Designing a minibinder against a DUF6993 protein from Subtercola

An isoleucine on a loop near the end of the chain offers a branched, nonpolar side chain for a binder to grip. It belongs to our target, a DUF6993 domain-containing protein from Subtercola, where the binding site spans several strands and their neighboring loops.

Target sequence: MPGGTAAENLAYFDYVNSQTISTAAAQNQTAGGVAFTSALRTGGFAIADMQVTPDITTVGVKADSIQFSVAMKGQCLVGQYGFGQYHSLVAPLLGTGKCLIGDTRAIDW

Starting minibinder, 84 residues: DSSLLDKYADKIKDIIAKDLGVSPEEFKKSFKELKKKGKAKIKEIDGQEYLIFEFNGDHLMVDEHSLKQKDPSEIPIEPYDPNQ

Here is the predicted structure of the unmutated complex.
Amino acid sequence: MPGGTAAENLAYFDYVNSQTISTAAAQNQTAGGVAFTSALRTGGFAIADMQVTPDITTVGVKADSIQFSVAMKGQCLVGQYGFGQYHSLVAPLLGTGKCLIGDTRAIDW
Amino acid sequence: DSSLLDKYADKIKDIIAKDLGVSPEEFKKSFKELKKKGKAKIKEIDGQEYLIFEFNGDHLMVDEHSLKQKDPSEIPIEPYDPNQ
């Protein structure tokens, strides 16, 4: 139930993402960007405020890690998943108005 | 290591230029000044190594694994809170 600041929602953000990881693992799968962003949307975070990195590299192989983010009131919730480990942080919004720069993909699901 | 940091700056210069609106050369010049001031370094956070640096008022971090392994066009750059 997202409301308030990014910092106030960090525990909930982490809960949703941990459940996403566990659900995929129960089916012998590794959660990807579609799974994380879809679960966060179902959990009440707005897709328009999200960014995610590609699951597949430019040479067509699975990325070793992914990053995804939700912008909230001038702050960022950022998740990182790779090498079997999940990490998250809260940080200020970048001067671009976004939470990630570099290779991000359109969220059209 | 100072030479390693320069290599990393070179790998992200085009992403920085594209997304932050500066030339790659301006970024590399600014990055050298950050190194001299101890404001560009490798830091361990939660068992992972990151390049951390400040640029144009933003505090940025880049996963060192991505810097070593990914094509420069694929490297994600993230914000961080310098007060943590």
């Amino acid at each position: 139930m997202p409301g308030g600041t990014a910092a106030e929602n960090l525990a909930y953000f982490d809960y949703v993402n941990s459940q996403t990881i566990s659900t995929a693992a129960a089916q012998n799968q590794t959660a990807g960007g579609v799974a994380f962003t879809s679960a966060l949307r179902t959990g009440g975070f707005a897709i328009a405020d999200m960014q995610v990195t590609p699951d597949i590299t430019t040479v067509g192989v699975k990325a070793d890690s992914i990053q995804f983010s939700v912008a909230m009131k001038g702050q960022c919730l950022v998740g990182q998943y790779g090498f079997g480990q999940y990490h998250s942080l809260v940080a200020p919004l970048l001067g671009t108005g976004k939470c990630l720069i570099g290779d991000t993909r359109a969220i059209d699901w | 290591d100072s030479s390693l940091l320069d290599k990393y700056a070179d790998k992200i210069k085009d992403i920085i230029a594209k997304d932050l609106g500066v030339s790659p050369e301006e970024f590399k010049k600014s990055f050298k000044e950050l190194k001299k001031k101890g404001k560009a370094k490798i830091k361990e956070i939660d068992g992972q190594e990151y390049l951390i640096f400040e640029f144009n008022g933003d505090h940025l971090m880049v996963d060192e694994h991505s810097l070593k392994q990914k094509d420069p066009s694929e490297i994600p750059i993230e914000p961080y809170d310098p007060n943590q």

That isoleucine is the target's I101. At the start, it lies against D19 and L20 in the binder's first helix and I77 in its fourth strand. The binder's third strand meets target L94, and a binder loop reaches target T57 and T58. All structures and effects here are computed predictions, and real binding may differ. Each design is made from, and compared with, the best one so far, called the baseline.

1. D19E lengthens an acidic side chain in the first helix, where aspartate rests on target I101 and hydrogen-bonds to the backbone of G102. Predicted affinity holds about level, and the baseline stays. Glutamate keeps the I101 contact but loses the hydrogen bond, which may be dispensable or offset by new bonds from binder Q69.

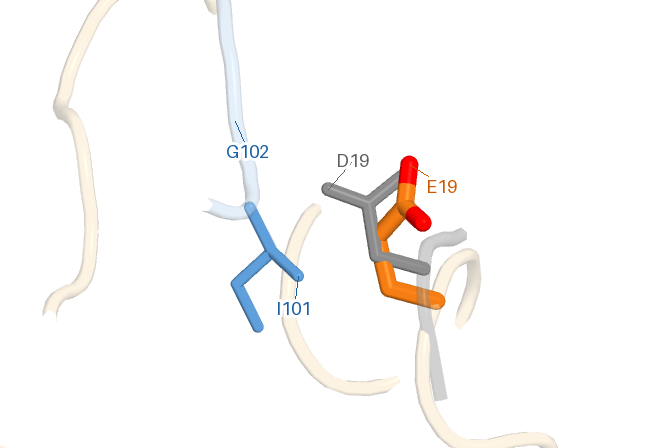
D19E beside target I101 and G102, with the old side chain gray, the new one orange and target residues blue. The close-ups each come from a single predicted structure, whose polar contacts are dashed; the text counts only contacts that most of the models share.

2. Y50N/H65L replaces a second-strand tyrosine that hydrogen-bonds to target Q80 and a third-helix histidine that lies against target F83. Predicted affinity falls sharply, and the pair is dropped. The binder can no longer be placed reliably, so there are no contacts to interpret, and neither change can be singled out.

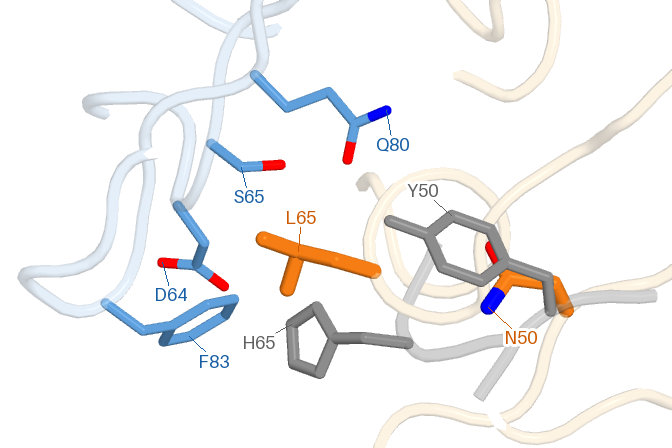
Y50N/H65L laid onto the earlier pose, near target D64, S65, Q80 and F83.

3. H65N changes only the histidine against target F83, this time to a small polar amide. It is predicted to stabilize the complex, and this design becomes the baseline. Asparagine still touches F83. Binder D63 and K70 gain hydrogen bonds to target Q80 and S65, respectively, while binder Y50 and E78 lose theirs to Q80. The benefit may come from this rearrangement of nearby polar contacts.

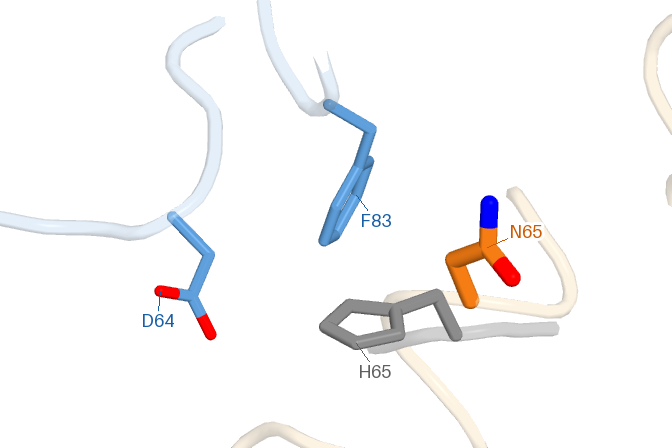
H65N with target D64 and F83.

4. I16P/P76D alters a first-helix isoleucine that grazes target I101 and a loop proline resting on target Q67. The pair is predicted to destabilize the complex severely and is not kept. No dependable binding arrangement emerges. Proline lacks the backbone NH that a helix uses for hydrogen bonding, so I16P is a plausible cause, although the new charge at position 76 could also contribute.

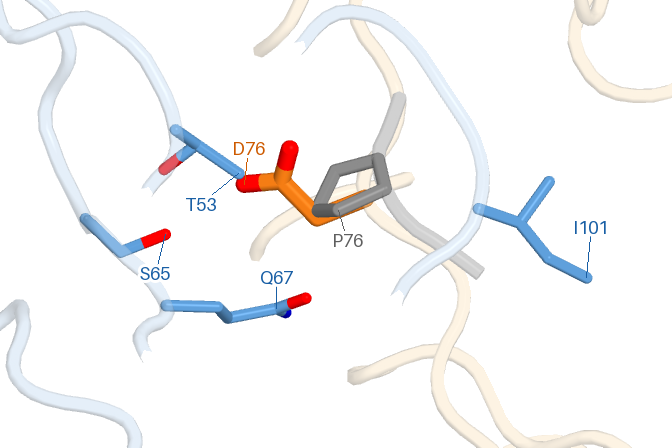
P76D with target T53, S65, Q67 and I101.

5. I16V/I75L makes conservative changes to two isoleucines. Binder I16, in the first helix, brushes target I101, and I75, in the loop before the fourth strand, brushes I101 and G102. Predicted affinity falls, so both isoleucines stay. Valine makes no lasting target contact, leucine gains a backbone hydrogen bond with target D103, and binder D63 loses its bond to target Q80. An added hydrogen bond does not ensure a net gain.

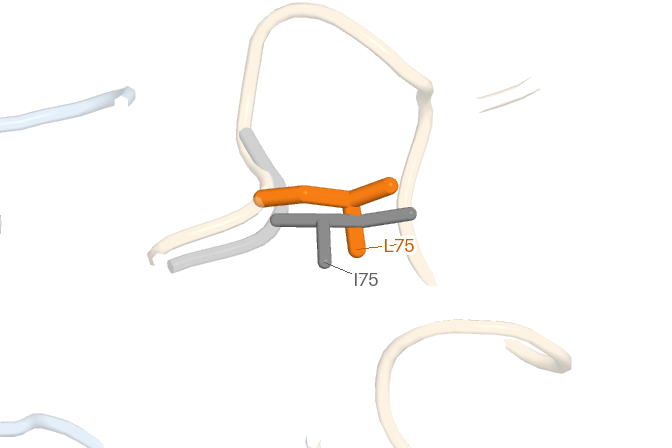
I75L, with no target residue close enough to be drawn.

6. E74Q removes the charge from a loop glutamate that lies against target T57 and T58 and hydrogen-bonds to both the backbone and side chain of T58. The change is predicted to destabilize the complex and is set aside. Glutamine keeps the packing and the backbone bond and also reaches target D103, but the side-chain bond disappears. A carboxylate, with its two accepting oxygens, probably suits this threonine better than an amide does.

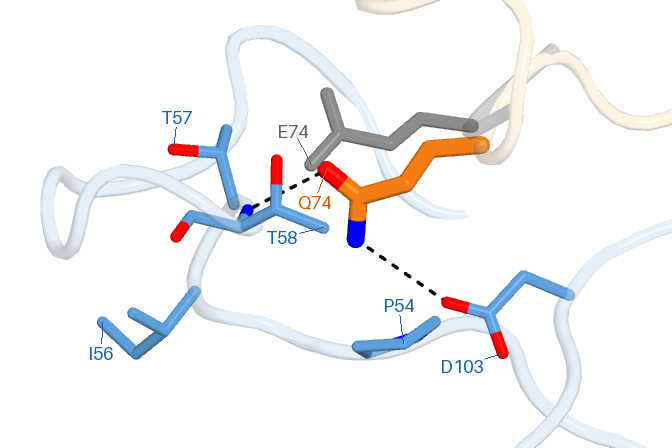
E74Q among target P54, I56, T57, T58 and D103.

7. L20V/I75V shortens the first-helix leucine that sits on target I101 and the loop isoleucine that skims target I101 and G102. There is a large fall in predicted affinity, and the baseline stands. The binder's position becomes uncertain. Trimming both side chains may leave too little nonpolar surface around I101, and valine is also less suited to a helix than leucine.

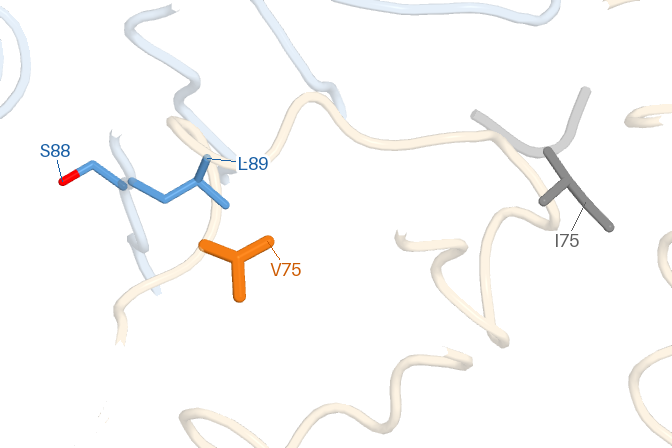
I75V laid onto the earlier pose, with target S88 and L89.

8. Q48K/E74R introduces two positive charges. Binder Q48, in the second strand, lightly touches target Q80, Q85 and H87, while E74 holds its hydrogen bonds to target T58. Predicted affinity falls, and neither change is retained. Lysine only grazes H87, and arginine leaves T57 and T58 for target P54 and A63. Losing the T58 bonds is a likely cost, though the two changes cannot be separated here.

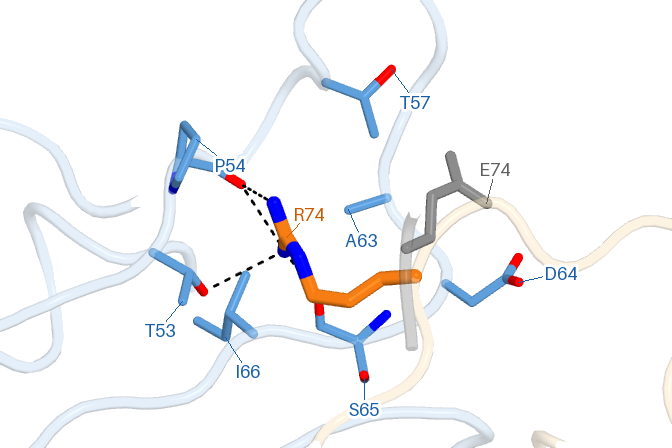
E74R with the old binder laid onto the new pose, near target T53, P54, T57 and A63.

9. P76T replaces the loop proline that contacts target Q67. Predicted affinity rises, and P76T joins H65N in the baseline. Threonine settles against target T53 and L100 and hydrogen-bonds to the backbone of D103, while neighboring binder I75 forms its own backbone bond with D103. Removing the proline ring frees the backbone, and threonine brings hydrogen-bond donors, which together probably let the loop fit more closely along the target.

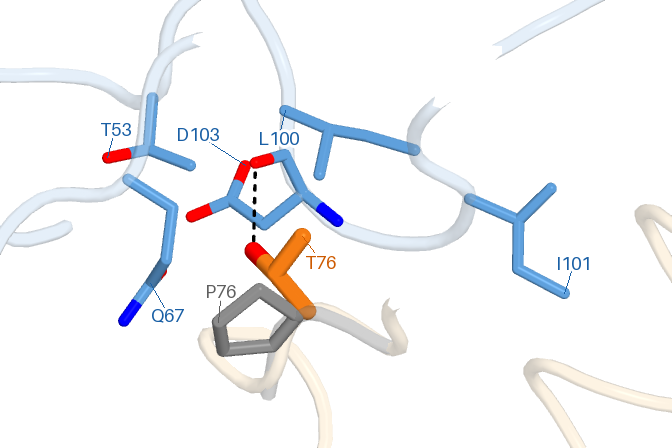
P76T with target T53, Q67, L100, I101 and D103.

10. L20Y/S23T puts an aromatic ring in place of the first-helix leucine on target I101 and changes a loop serine that has no consistent target contact. Together they are predicted to stabilize the complex, and both enter the baseline. Tyrosine spans target I101 and T96, while binder T23 still makes no lasting contact. Elsewhere, binder Y50 regains its bond to target Q80, and binder N65 leaves target F83. The ring's wider reach is the likelier explanation, but neither change is tested alone.

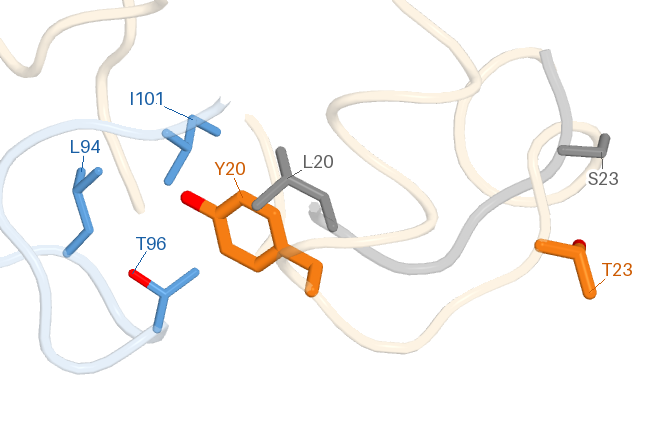
L20Y/S23T with target L94, T96 and I101.

11. D58E extends a third-strand aspartate that lies against target L94 and hydrogen-bonds to the backbone of G95. Predicted affinity falls steeply, so aspartate stays. Glutamate makes the same local contacts, which leaves the size of the loss unexplained. Binder E78 does lose its hold on target Q80, suggesting that accommodating the extra methylene shifts other parts of the interface.

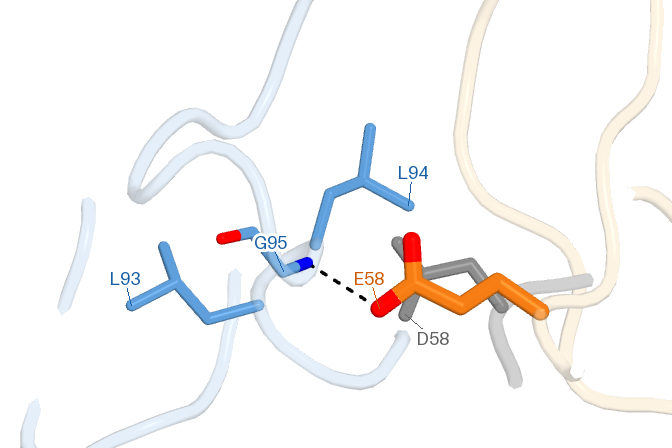
D58E beside target L93, L94 and G95.

12. D19Y/T76R enlarges two side chains. First-helix D19 contacts target I101 and the backbone of G102, and loop residue T76 contacts target T53, L100 and the backbone of D103. The combination is predicted to destabilize the complex greatly and is discarded. Tyrosine now touches target L94, T96 and I101, bonding to T96, while arginine touches T53, Q67 and Q80 and bonds to S65. These new contacts apparently cannot make up for those lost, including both residues' bonds to the target backbone at G102 and D103.

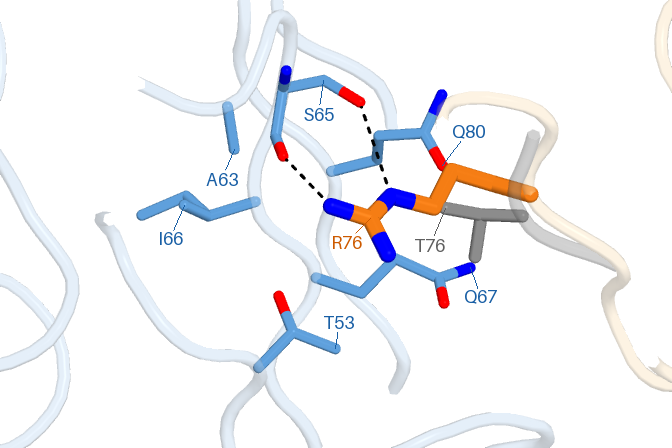
T76R with the old binder laid onto the new pose, near target T53, S65, Q67 and Q80.

13. E74S puts a short hydroxyl side chain in place of the loop glutamate bonded to target T58. Predicted affinity falls a long way, and glutamate remains. Serine only brushes target T57, and binder I75 and T76 both lose their bonds to target D103. Serine seems too short to reach T58, and losing that attachment may loosen the adjoining loop.

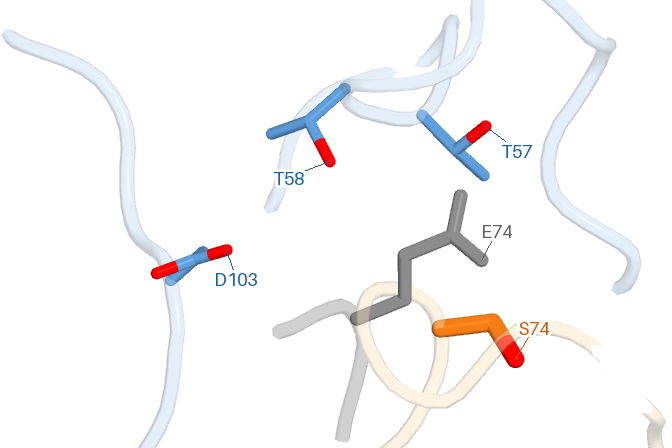
E74S with target T57, T58 and D103.

14. L60A cuts the third-strand leucine that rests against target L94 back to a methyl group. The result is a fall in predicted affinity, leaving the baseline as it is. Alanine has no persistent target contact, and binder E78 loses its contacts with target Q80. The simplest reading is that the two leucines shield each other from water, which alanine is too small to do.

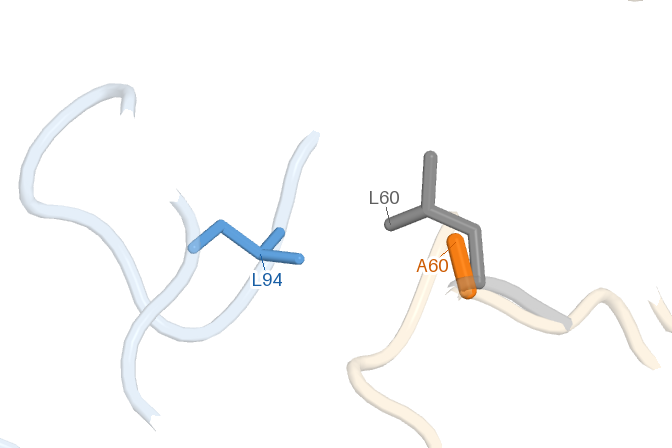
L60A with target L94.

15. D46K/D58T replaces two aspartates, one in a loop against target H87 and the other in the third strand, contacting target L94 and the backbone of G95. This pair is predicted to destabilize the complex strongly and is not carried forward. Lysine only skims target H87 and S88. The new threonine keeps the L94 contact but loses the G95 bond. Either change could be responsible, although both designs that replace binder D58 fare very poorly.

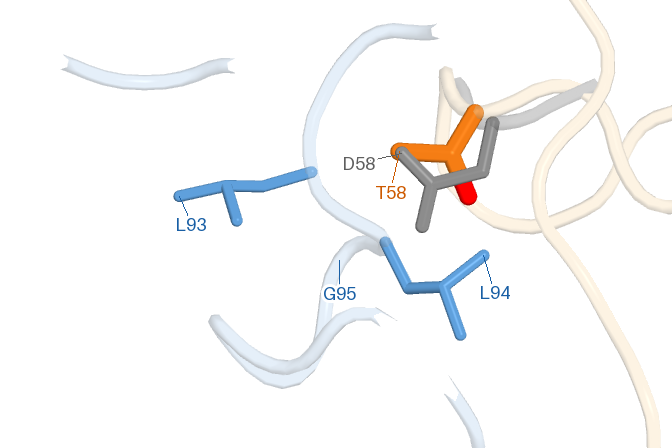
D58T beside target L93, L94 and G95.

16. E74I places a branched hydrocarbon where the loop glutamate hydrogen-bonds to target T58. Predicted affinity falls sharply, and the change is dropped. Isoleucine touches target T53, P54, T57 and D103, but the T58 bonds are gone, as is the bond from binder T76 to target D103. Broader nonpolar packing appears to be a poor substitute for glutamate's polar contacts.

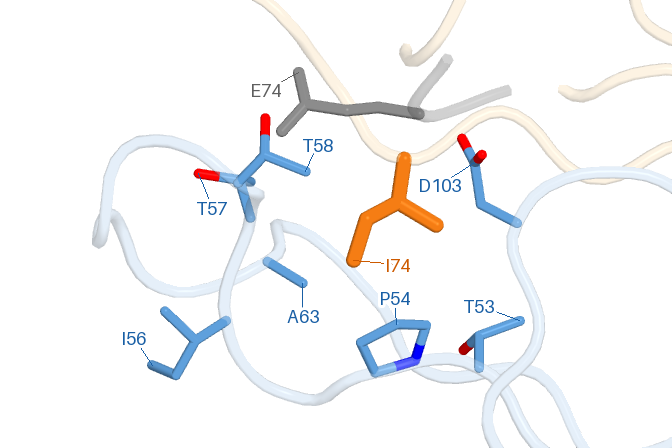
E74I among target T53, P54, T57, T58 and D103.

17. I75Y/I77W brings aromatic rings to the segment that pairs with the target's backbone. Binder I75, in the loop, bonds to target D103, and I77, in the fourth strand, both bonds to and lies against target I101. The changes are predicted to destabilize the complex severely, so both isoleucines are kept. The binder has no trustworthy placement. The bulky rings may keep the two backbones apart, though the share of each is unknown.

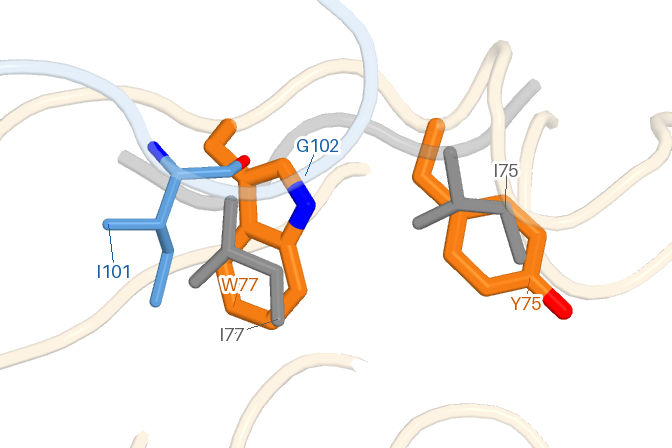
I75Y/I77W laid onto the earlier pose, with target I101 and G102.

18. L60T substitutes a smaller, partly polar residue for the third-strand leucine against target L94. Predicted affinity falls steeply, and leucine stays. Threonine makes only glancing contact with L94, and binder I75 loses its backbone bond with target D103. Since the still smaller alanine costs less, size is probably only part of the reason, and a hydroxyl beside a nonpolar patch may add a penalty.

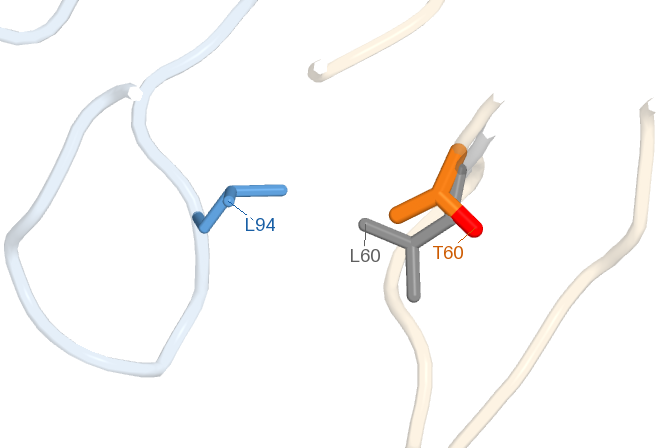
L60T with target L94.

The best overall is design 10, which carries L20Y/S23T/H65N/P76T. Its predicted affinity is far above that of the starting binder, and its interface is modelled with confidence.

Final sequence: DSSLLDKYADKIKDIIAKDYGVTPEEFKKSFKELKKKGKAKIKEIDGQEYLIFEFNGDHLMVDENSLKQKDPSEITIEPYDPNQ

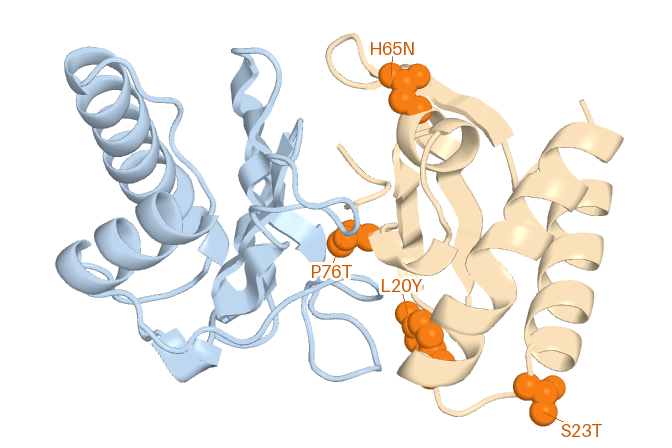
The whole final complex, with the target pale blue, the binder pale orange and the side chains that differ from the start shown as orange spheres.

What does this target want from a binder? The predictions favor an extended segment, binder positions 74 to 79, running closely along its surface. Glutamate at 74 bonds to target T58 and is preferred over glutamine, serine and isoleucine. Isoleucines at 75 and 77 pair their backbones with target D103 and I101, and threonine between them is favored over proline. Binder E78 joins Y50 in bonding to target Q80, and binder P79 sits among target V78, A91, L94 and C99, although positions 78 and 79 are never varied.

Around that segment, the predictions favor nonpolar cover for target I101 and L94: tyrosine at binder position 20, tested only alongside S23T, and leucine at 60. Aspartate is preferred at 58, where it bonds to the backbone of target G95, and asparagine does better than histidine at 65, perhaps indirectly. They argue against shrinking binder L60, lengthening D58 or removing the carboxylate at 74. With less certainty, because those changes come in pairs, they also disfavor proline in the first helix, charged residues at 76 and large aromatic rings at 75 and 77.